# Side-chain changes in a minibinder against a Kurthia zopfii transposase

The target, from the Kurthia zopfii protein annotated "Transposase and inactivated derivatives": MHCIFNLPENLNVEFFEGDLFVTPPKLQNCFCEGRLHMHEKRVQAIKHSYTFESGVVMIHLMIRTYRCSCCKHQFTCDGQLGVQKGTTQNFRQIAVDYAEATSLQKAALKFSTPKSTIWHWQKQLSFQ

The starting minibinder, 63 residues long: QSKKAIIRRLARILFVLADDDDKDEDIIEEARRLLYRFARSTDDEDNKKLLRKIIKLIRKLMQ

In silico complex, binder last:
């Protein structure tokens, strides 16, 4: 399942009625060694991949926000999927690869994403 | 609200509740089994009965 959908092995992946539910490991301690407390958690539907049969593949990602009781830092964990504006890094890479092989217009139609957004991703990925 | 949308919403709620260590895992598992049956049922009366049961279990988990 992880390999088919290009998901890291440390994430818990459950398939239910055509939907993928993804949970990162819970964090216990801050980098400052202080105790982390769960401040907020939610599930967000995020564009992650593409298949011929289903088109855009969404994941339902558990997103947790932690607060350290010691250093008071607050941060959000997305399972290192590189979540930005409802997309993972994997999705953005697939869309850019398709646009480079065809065109921005064709990629915009295929991935239901504006051309300007895909162009922006293309620039970001070119400077890696 | 379509049946697919209802199933997705209930699955997401149970997914969040299952992540909480304080929740009764047996109730979570029963609610998930009923949701699976709800997804496969085509009988309107069975659907209403299953939905009521699932909601009751969710309310119990949230106490």

The site lies mostly on the target's strands. It offers the hydrophobic side chains of Phe16, Phe21, Val43 and Met62, along with His60, the acids Glu14, Glu17 and Asp19, and the bases Lys26, Lys41 and Arg64. The binder meets it with its first two helices and the loop between them.

All structures and outcomes here come from computation, not from experiment. Each trial is compared with the parent, the best design so far.

## A11L

Q: Does A11L leave a worse binder than the parent?

A: Yes, it is predicted to bind worse. The binder's Ala11, on the first helix, lies against the target's Phe16 and Phe21. With leucine, no reliable complex emerges, perhaps because the space is too tight.

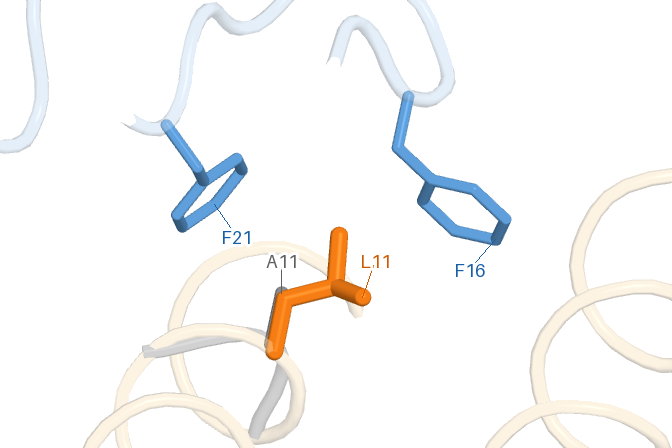
A11L beside the target's Phe16 and Phe21, with the old side chain gray, the new one orange and target residues blue. Dashes in these pictures mark polar contacts in a single prediction; the discussion ignores those that don't recur across predictions.

## R12F and L35F

Q: Do R12F and L35F strengthen the binder's hold?

A: No, predicted binding gets weaker. The binder's Arg12 hydrogen-bonds to the target's His60 and Val43 backbone, while its Leu35, on the second helix, touches the target's Phe16. The variant's placement is uncertain, so neither new ring can be singled out.

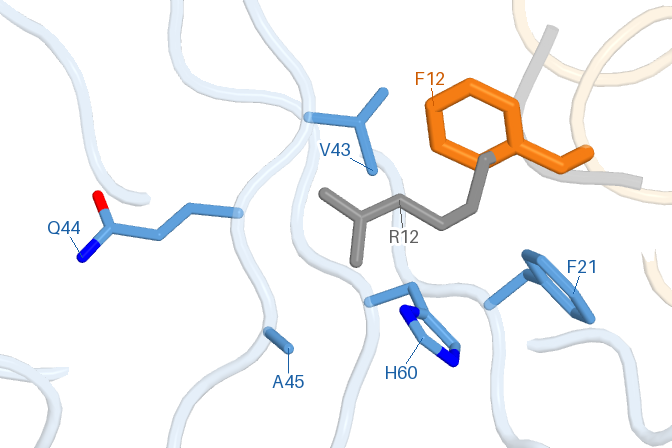
R12F near the target's Phe21, Val43 and His60.

## K4R and R8M

Q: Gain, loss or no change from K4R and R8M?

A: A predicted gain, and this becomes the parent. The binder's Arg4 keeps lysine's hydrogen bond to the target's Glu17 backbone and takes over the salt bridge from Arg8 to the target's Asp19. Met8 reaches the target's Phe16, Glu17 and Phe21 as well as His60. Either change could be responsible.

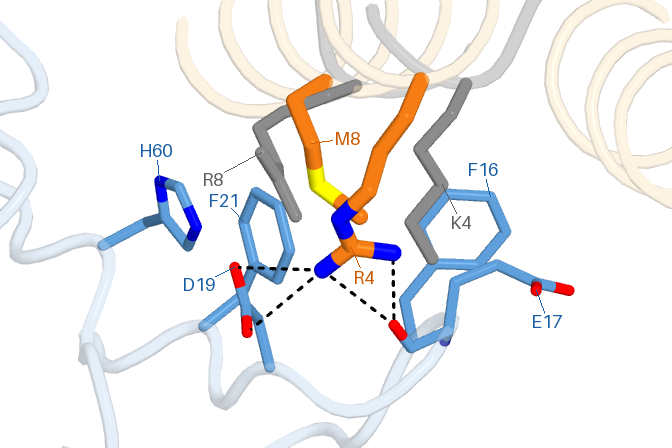
R8M and K4R with the target's Phe16, Glu17, Asp19, Phe21 and His60.

## V16A and A39L

Q: Is the binder worse after V16A and A39L?

A: Yes, it is expected to bind worse. The binder's Val16 covers the target's Lys41, Arg42 and Val43, whereas alanine makes only a backbone hydrogen bond to Lys41. Leu39 meets the target's Glu17 as alanine does, and the binder's Arg32 loses its salt bridge to the target's Glu14. Lost packing is a plausible cost.

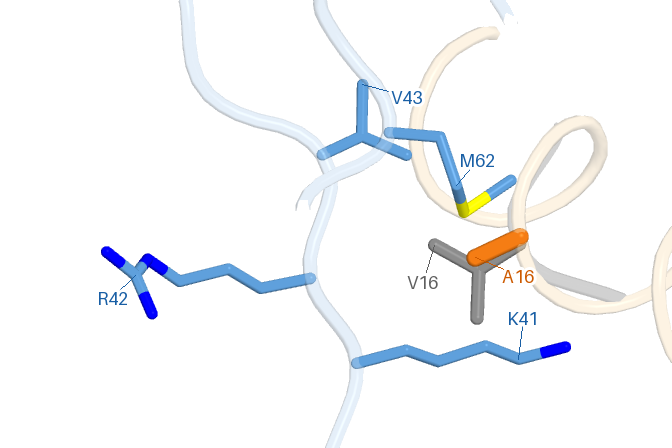
V16A beside the target's Lys41, Arg42 and Val43.

## R12V

Q: Does R12V tighten the hold?

A: Yes, it strengthens modelled binding and is carried forward. In this parent, the binder's Arg12 rests on the target's Val43 and His60 without its earlier hydrogen bonds. Valine touches the same residues, probably at less cost than confining a long, charged side chain.

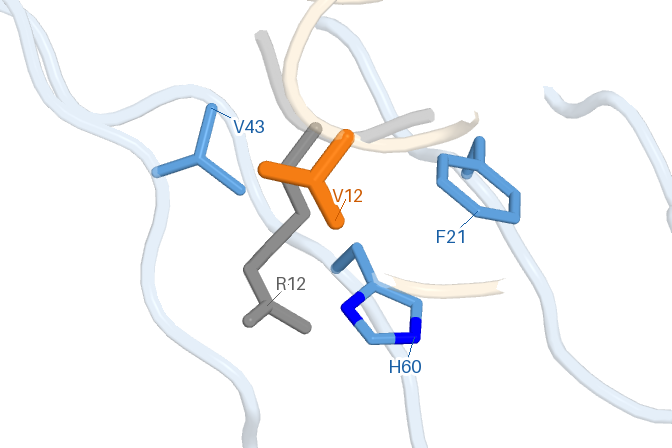
R12V with the target's Phe21, Val43 and His60.

## V12I and A39L

Q: Gain, loss or no change from V12I and A39L?

A: A predicted loss. The binder's Ile12 adds a contact with the target's Phe21, and Leu39 stays against the target's Glu17, but the binder's Arg4 loses its salt bridge to the target's Asp19. Extra bulk at either position may shift the fit.

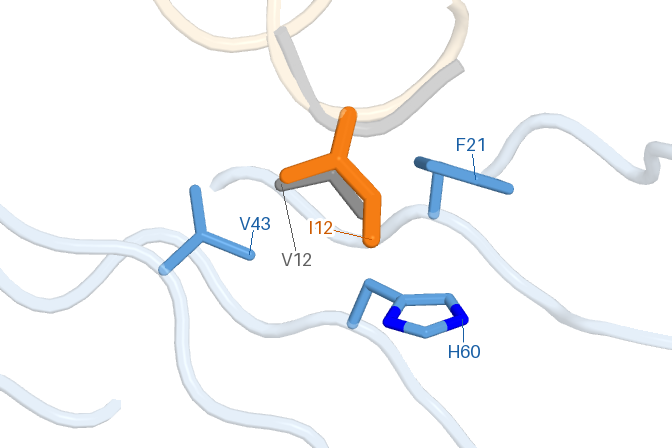
V12I with the target's Phe21, Val43 and His60.

## A11L, F15M and R40H

Q: Do A11L, F15M and R40H make a worse binder?

A: Yes, far worse in the prediction. The binder's Leu11 and Met15 keep their predecessors' partners, with Met15 on the target's Phe21, Val22, Val43 and Met62. His40 gives up arginine's salt bridge to the target's Glu17. A11L has already hurt alone, but all three may contribute.

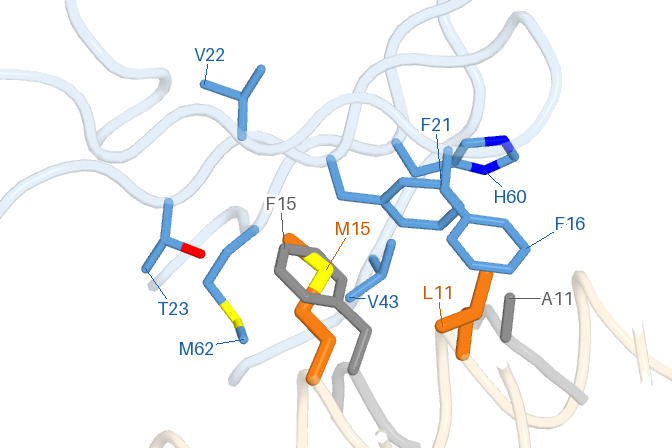
F15M and A11L against the target's Phe16, Phe21, Val43 and Met62.

## F15T, D20Q and L35M

Q: Do F15T, D20Q and L35M strengthen the grip?

A: No, computed binding is much weaker, with no dependable placement. Threonine replaces the binder's central aromatic ring, glutamine removes the loop charge paired with the target's Lys41, and methionine replaces a leucine touching the target's Phe16. Their separate effects are unknown.

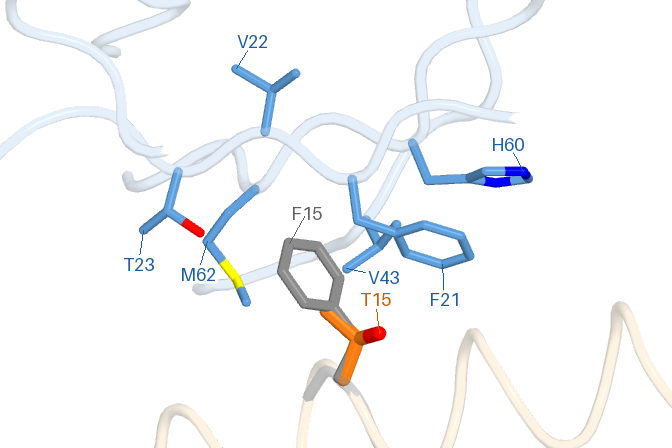
F15T, laid onto the earlier design's pose, near the target's Phe21, Val43 and Met62.

## R9E and V16M

Q: Gain, loss or no change from R9E and V16M?

A: A predicted gain, giving a new parent. The binder's Val16 here touches only the target's Val43, while methionine spreads across Lys41, Arg42, Val43 and Met62. Binder position 9 has no stable contact before or after. Methionine's reach is the likelier explanation, though the charge reversal could matter.

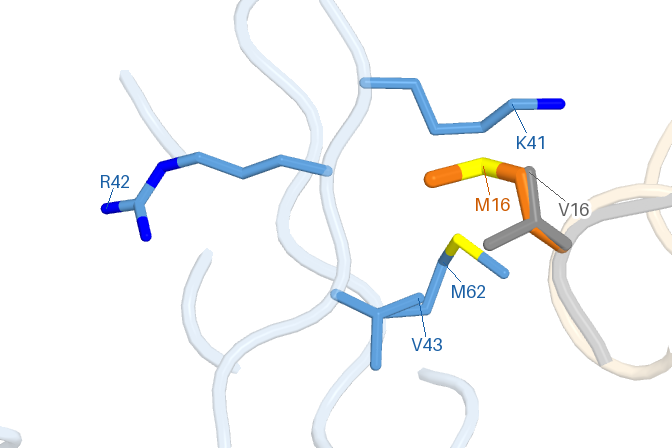
V16M with the target's Lys41, Arg42, Val43 and Met62.

## I7V, R32V and M62E

Q: Is the binder worse after I7V, R32V and M62E?

A: No, it is predicted to bind about the same, and the parent stays. The binder's Val7 touches the target's Phe16 as isoleucine does. Its Arg32 only grazes the target's Glu14 in this parent, so valine sacrifices little. Binder position 62, on the third helix, makes no lasting contact either way.

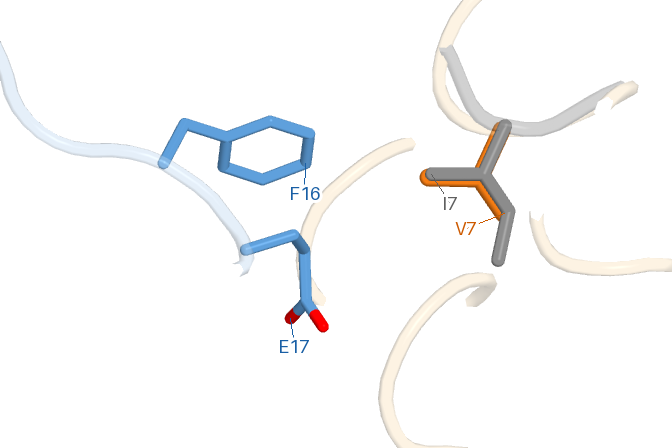
I7V beside the target's Phe16 and Glu17.

## Y36R

Q: Does Y36R strengthen the hold?

A: No, modelled binding weakens. The binder's Arg36 lies on the target's Phe16 as tyrosine does, and Arg32 joins it, but the binder's Ile7 and Met8 lose touch with that ring. The cost may lie in this rearrangement.

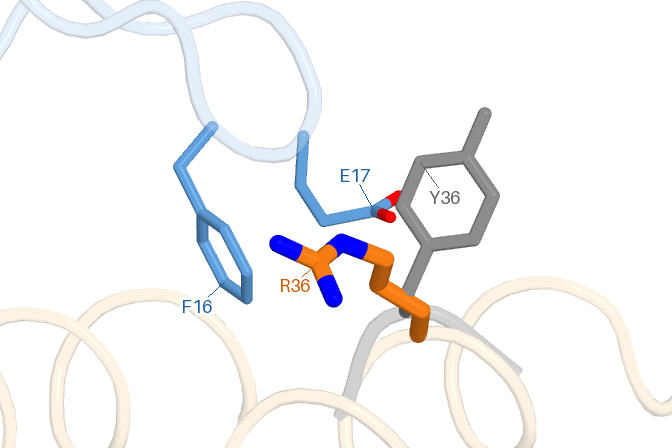
Y36R beside the target's Phe16 and Glu17.

## M8R, E29S and Y36R

Q: Gain, loss or no change from M8R, E29S and Y36R?

A: A predicted gain, and all three are kept. The binder's restored Arg8 trades methionine's packing for a salt bridge to the target's Asp19 and contact with His60. Arg36 now touches the target's Phe16 and Glu17, while binder position 29 has no steady partner. Since Y36R alone loses against the same parent, its companions evidently matter, perhaps by making the binder more positive toward these acids.

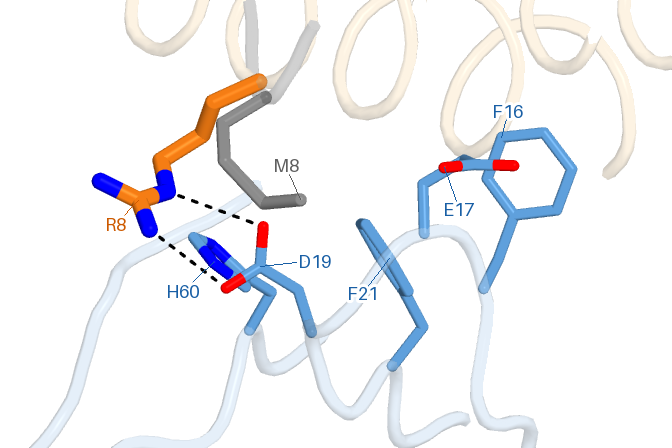
M8R with the target's Phe16, Glu17, Asp19 and His60.

## I7A and R8H

Q: Do I7A and R8H leave a worse binder?

A: Yes, it is expected to bind far worse. The binder's Ala7 loses isoleucine's contact with the target's Glu17. His8 still meets the target's His60, but offers the target's Asp19 only a hydrogen bond in place of a salt bridge. Both shorter side chains plausibly cost something.

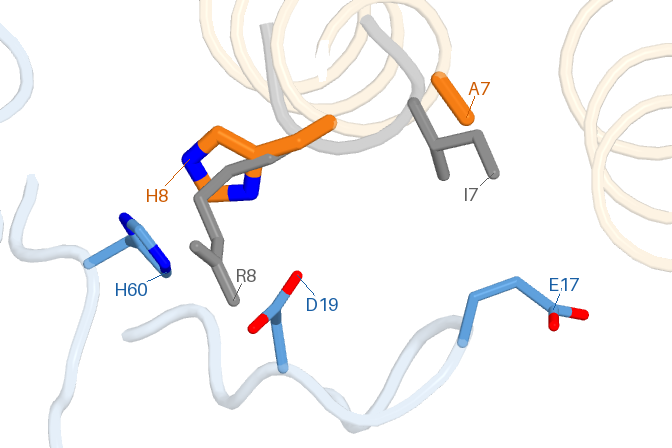
R8H and I7A with the target's Glu17, Asp19 and His60.

## I7V and V12L

Q: Do I7V and V12L improve the grip?

A: No, predicted binding gets weaker. The binder's Val7 only brushes the target's Glu17, and Leu12 adds the target's Phe21 to valine's partners. As with Ile12, a larger residue there brings more contact in a variant that fares worse, though neither is tested alone.

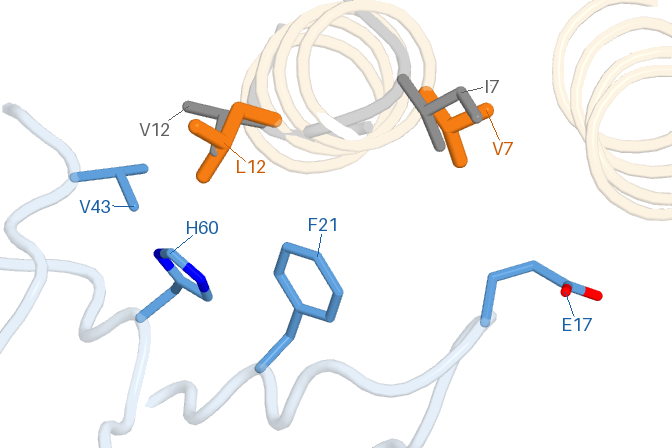
V12L and I7V with the target's Glu17, Phe21, Val43 and His60.

## A11R

Q: Gain, loss or no change from A11R?

A: A large predicted loss. The binder's Ala11 sits against the target's Phe16, and arginine leaves no trustworthy model of the complex. A long, charged side chain probably cannot fit where even leucine does poorly.

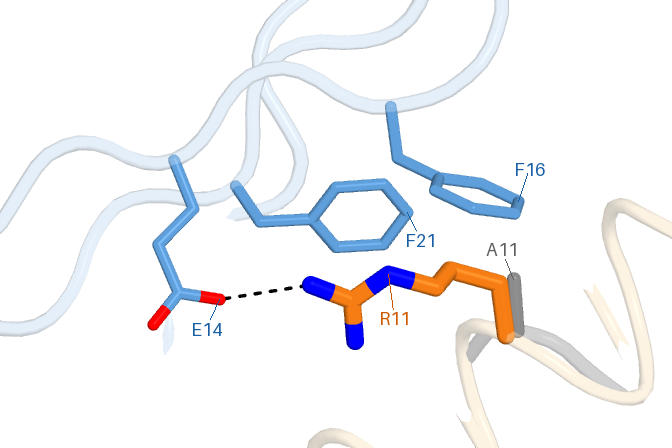
A11R near the target's Glu14, Phe16 and Phe21.

## I7M and F15L

Q: Is the binder worse after I7M and F15L?

A: Yes, its computed binding is far worse. The binder's Met7 adds contact with the target's Phe16, but Leu15 loses the target's Val43 while keeping Phe21 and Met62. The binder's Val12 also leaves the target's His60. Leucine may fill this hydrophobic patch less well than a ring.

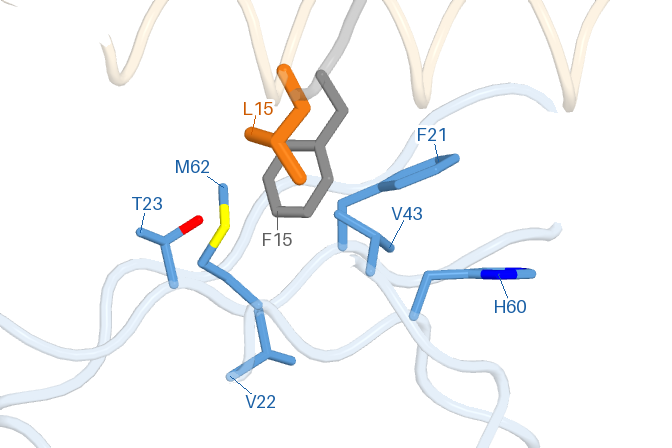
F15L with the target's Phe21, Val43, His60 and Met62.

## R4D, F15H and R32W

Q: Do R4D, F15H and R32W strengthen the hold?

A: No, predicted binding falls sharply. The binder's Asp4 loses arginine's bonds to the target's Glu17 and Asp19, bringing like charge near them. His15 hydrogen-bonds to the target's Glu14 and keeps Phe21, but loses Val43 and Met62. Trp32 touches the target's Phe16 without arginine's salt bridge to Glu14. Any of these could hurt.

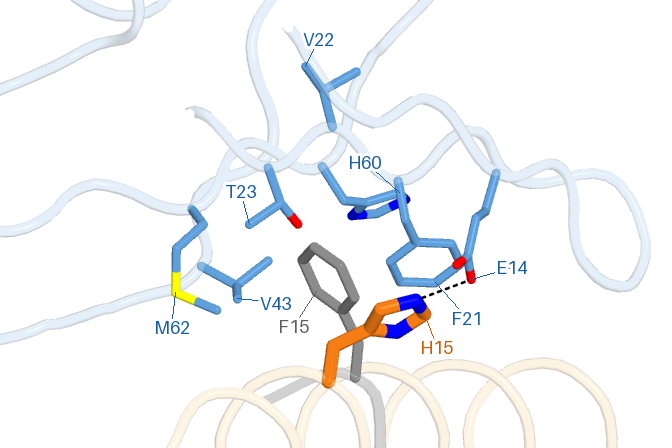
F15H with the target's Glu14, Phe21, Val43 and Met62.

## A11G and R32V

Q: Gain, loss or no change from A11G and R32V?

A: A predicted loss. The binder's Gly11 scarcely reaches the target's Phe16 and Phe21, and glycine tends to destabilize helices. Val32 stays on the target's Phe16 but forfeits the Glu14 salt bridge, which this parent has and the parent in the earlier R32V trial lacks.

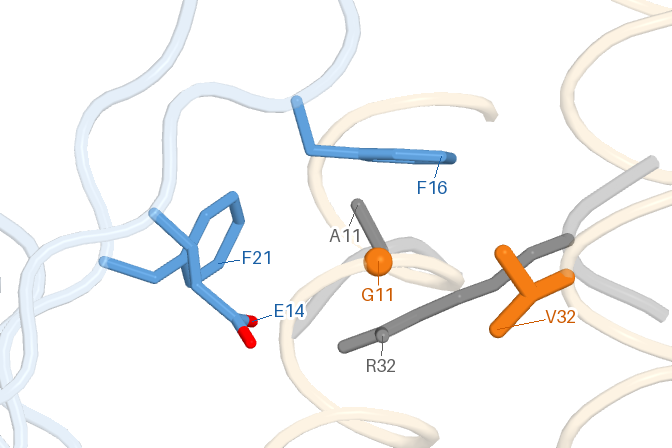
R32V and A11G with the target's Glu14, Phe16 and Phe21.

## I7F

Q: Does I7F make a worse binder?

A: Yes, it is predicted to bind worse. The binder's Phe7 keeps contact with the target's Glu17 and adds Phe16, while the binder's Arg36 gains a salt bridge to Glu17. These contacts do not explain the loss.

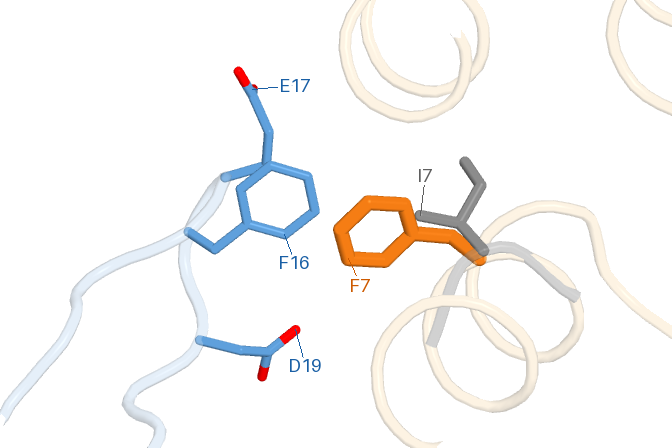
I7F beside the target's Phe16, Glu17 and Asp19.

## What the target wants

The best design carries K4R, R9E, R12V, V16M, E29S and Y36R, with position 8 back to arginine. It is predicted to bind far better than the start, with a confidently modelled interface.

Its sequence: QSKRAIIRELAVILFMLADDDDKDEDIISEARRLLRRFARSTDDEDNKKLLRKIIKLIRKLMQ

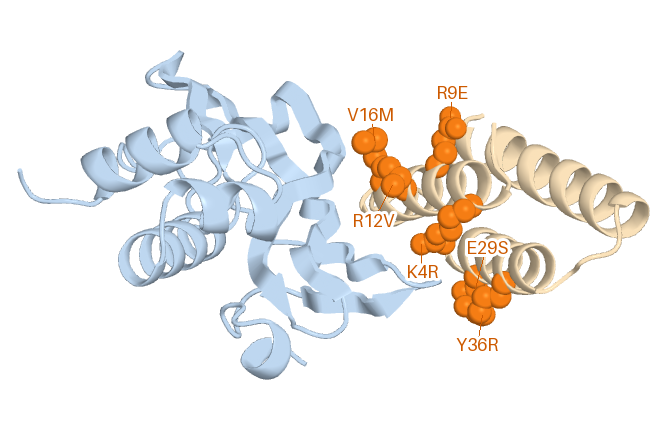
The final complex, with the target pale blue, the binder pale orange and side chains that differ from the start as orange spheres.

The predictions favor a closely fitted hydrophobic face on the binder's first helix: alanine at 11 against the target's Phe16, compact valine at 12 on Val43 and His60, phenylalanine at 15 across Phe21, Val43 and Met62, and a longer methionine at 16 along Lys41 to Val43. Isoleucine at binder position 7 fares better than phenylalanine.

Around that face, the favored design pairs opposite charges. The binder's Arg4 and Arg8 meet the target's Asp19, and its Arg32 meets the target's Glu14. The binder's Asp19, Asp20 and Asp21 face the target's Lys41, Arg64 and Lys26, though none is tested alone. Its Leu35 and Arg36 cover the target's Phe16, with Arg36 favored only alongside other changes.

The predictions argue against bulk at binder position 11. Less firmly, because those changes come in groups, they also disfavor glycine at 11, anything larger than valine at 12, replacing Phe15, and giving up the arginines' salt bridges to the target's acids.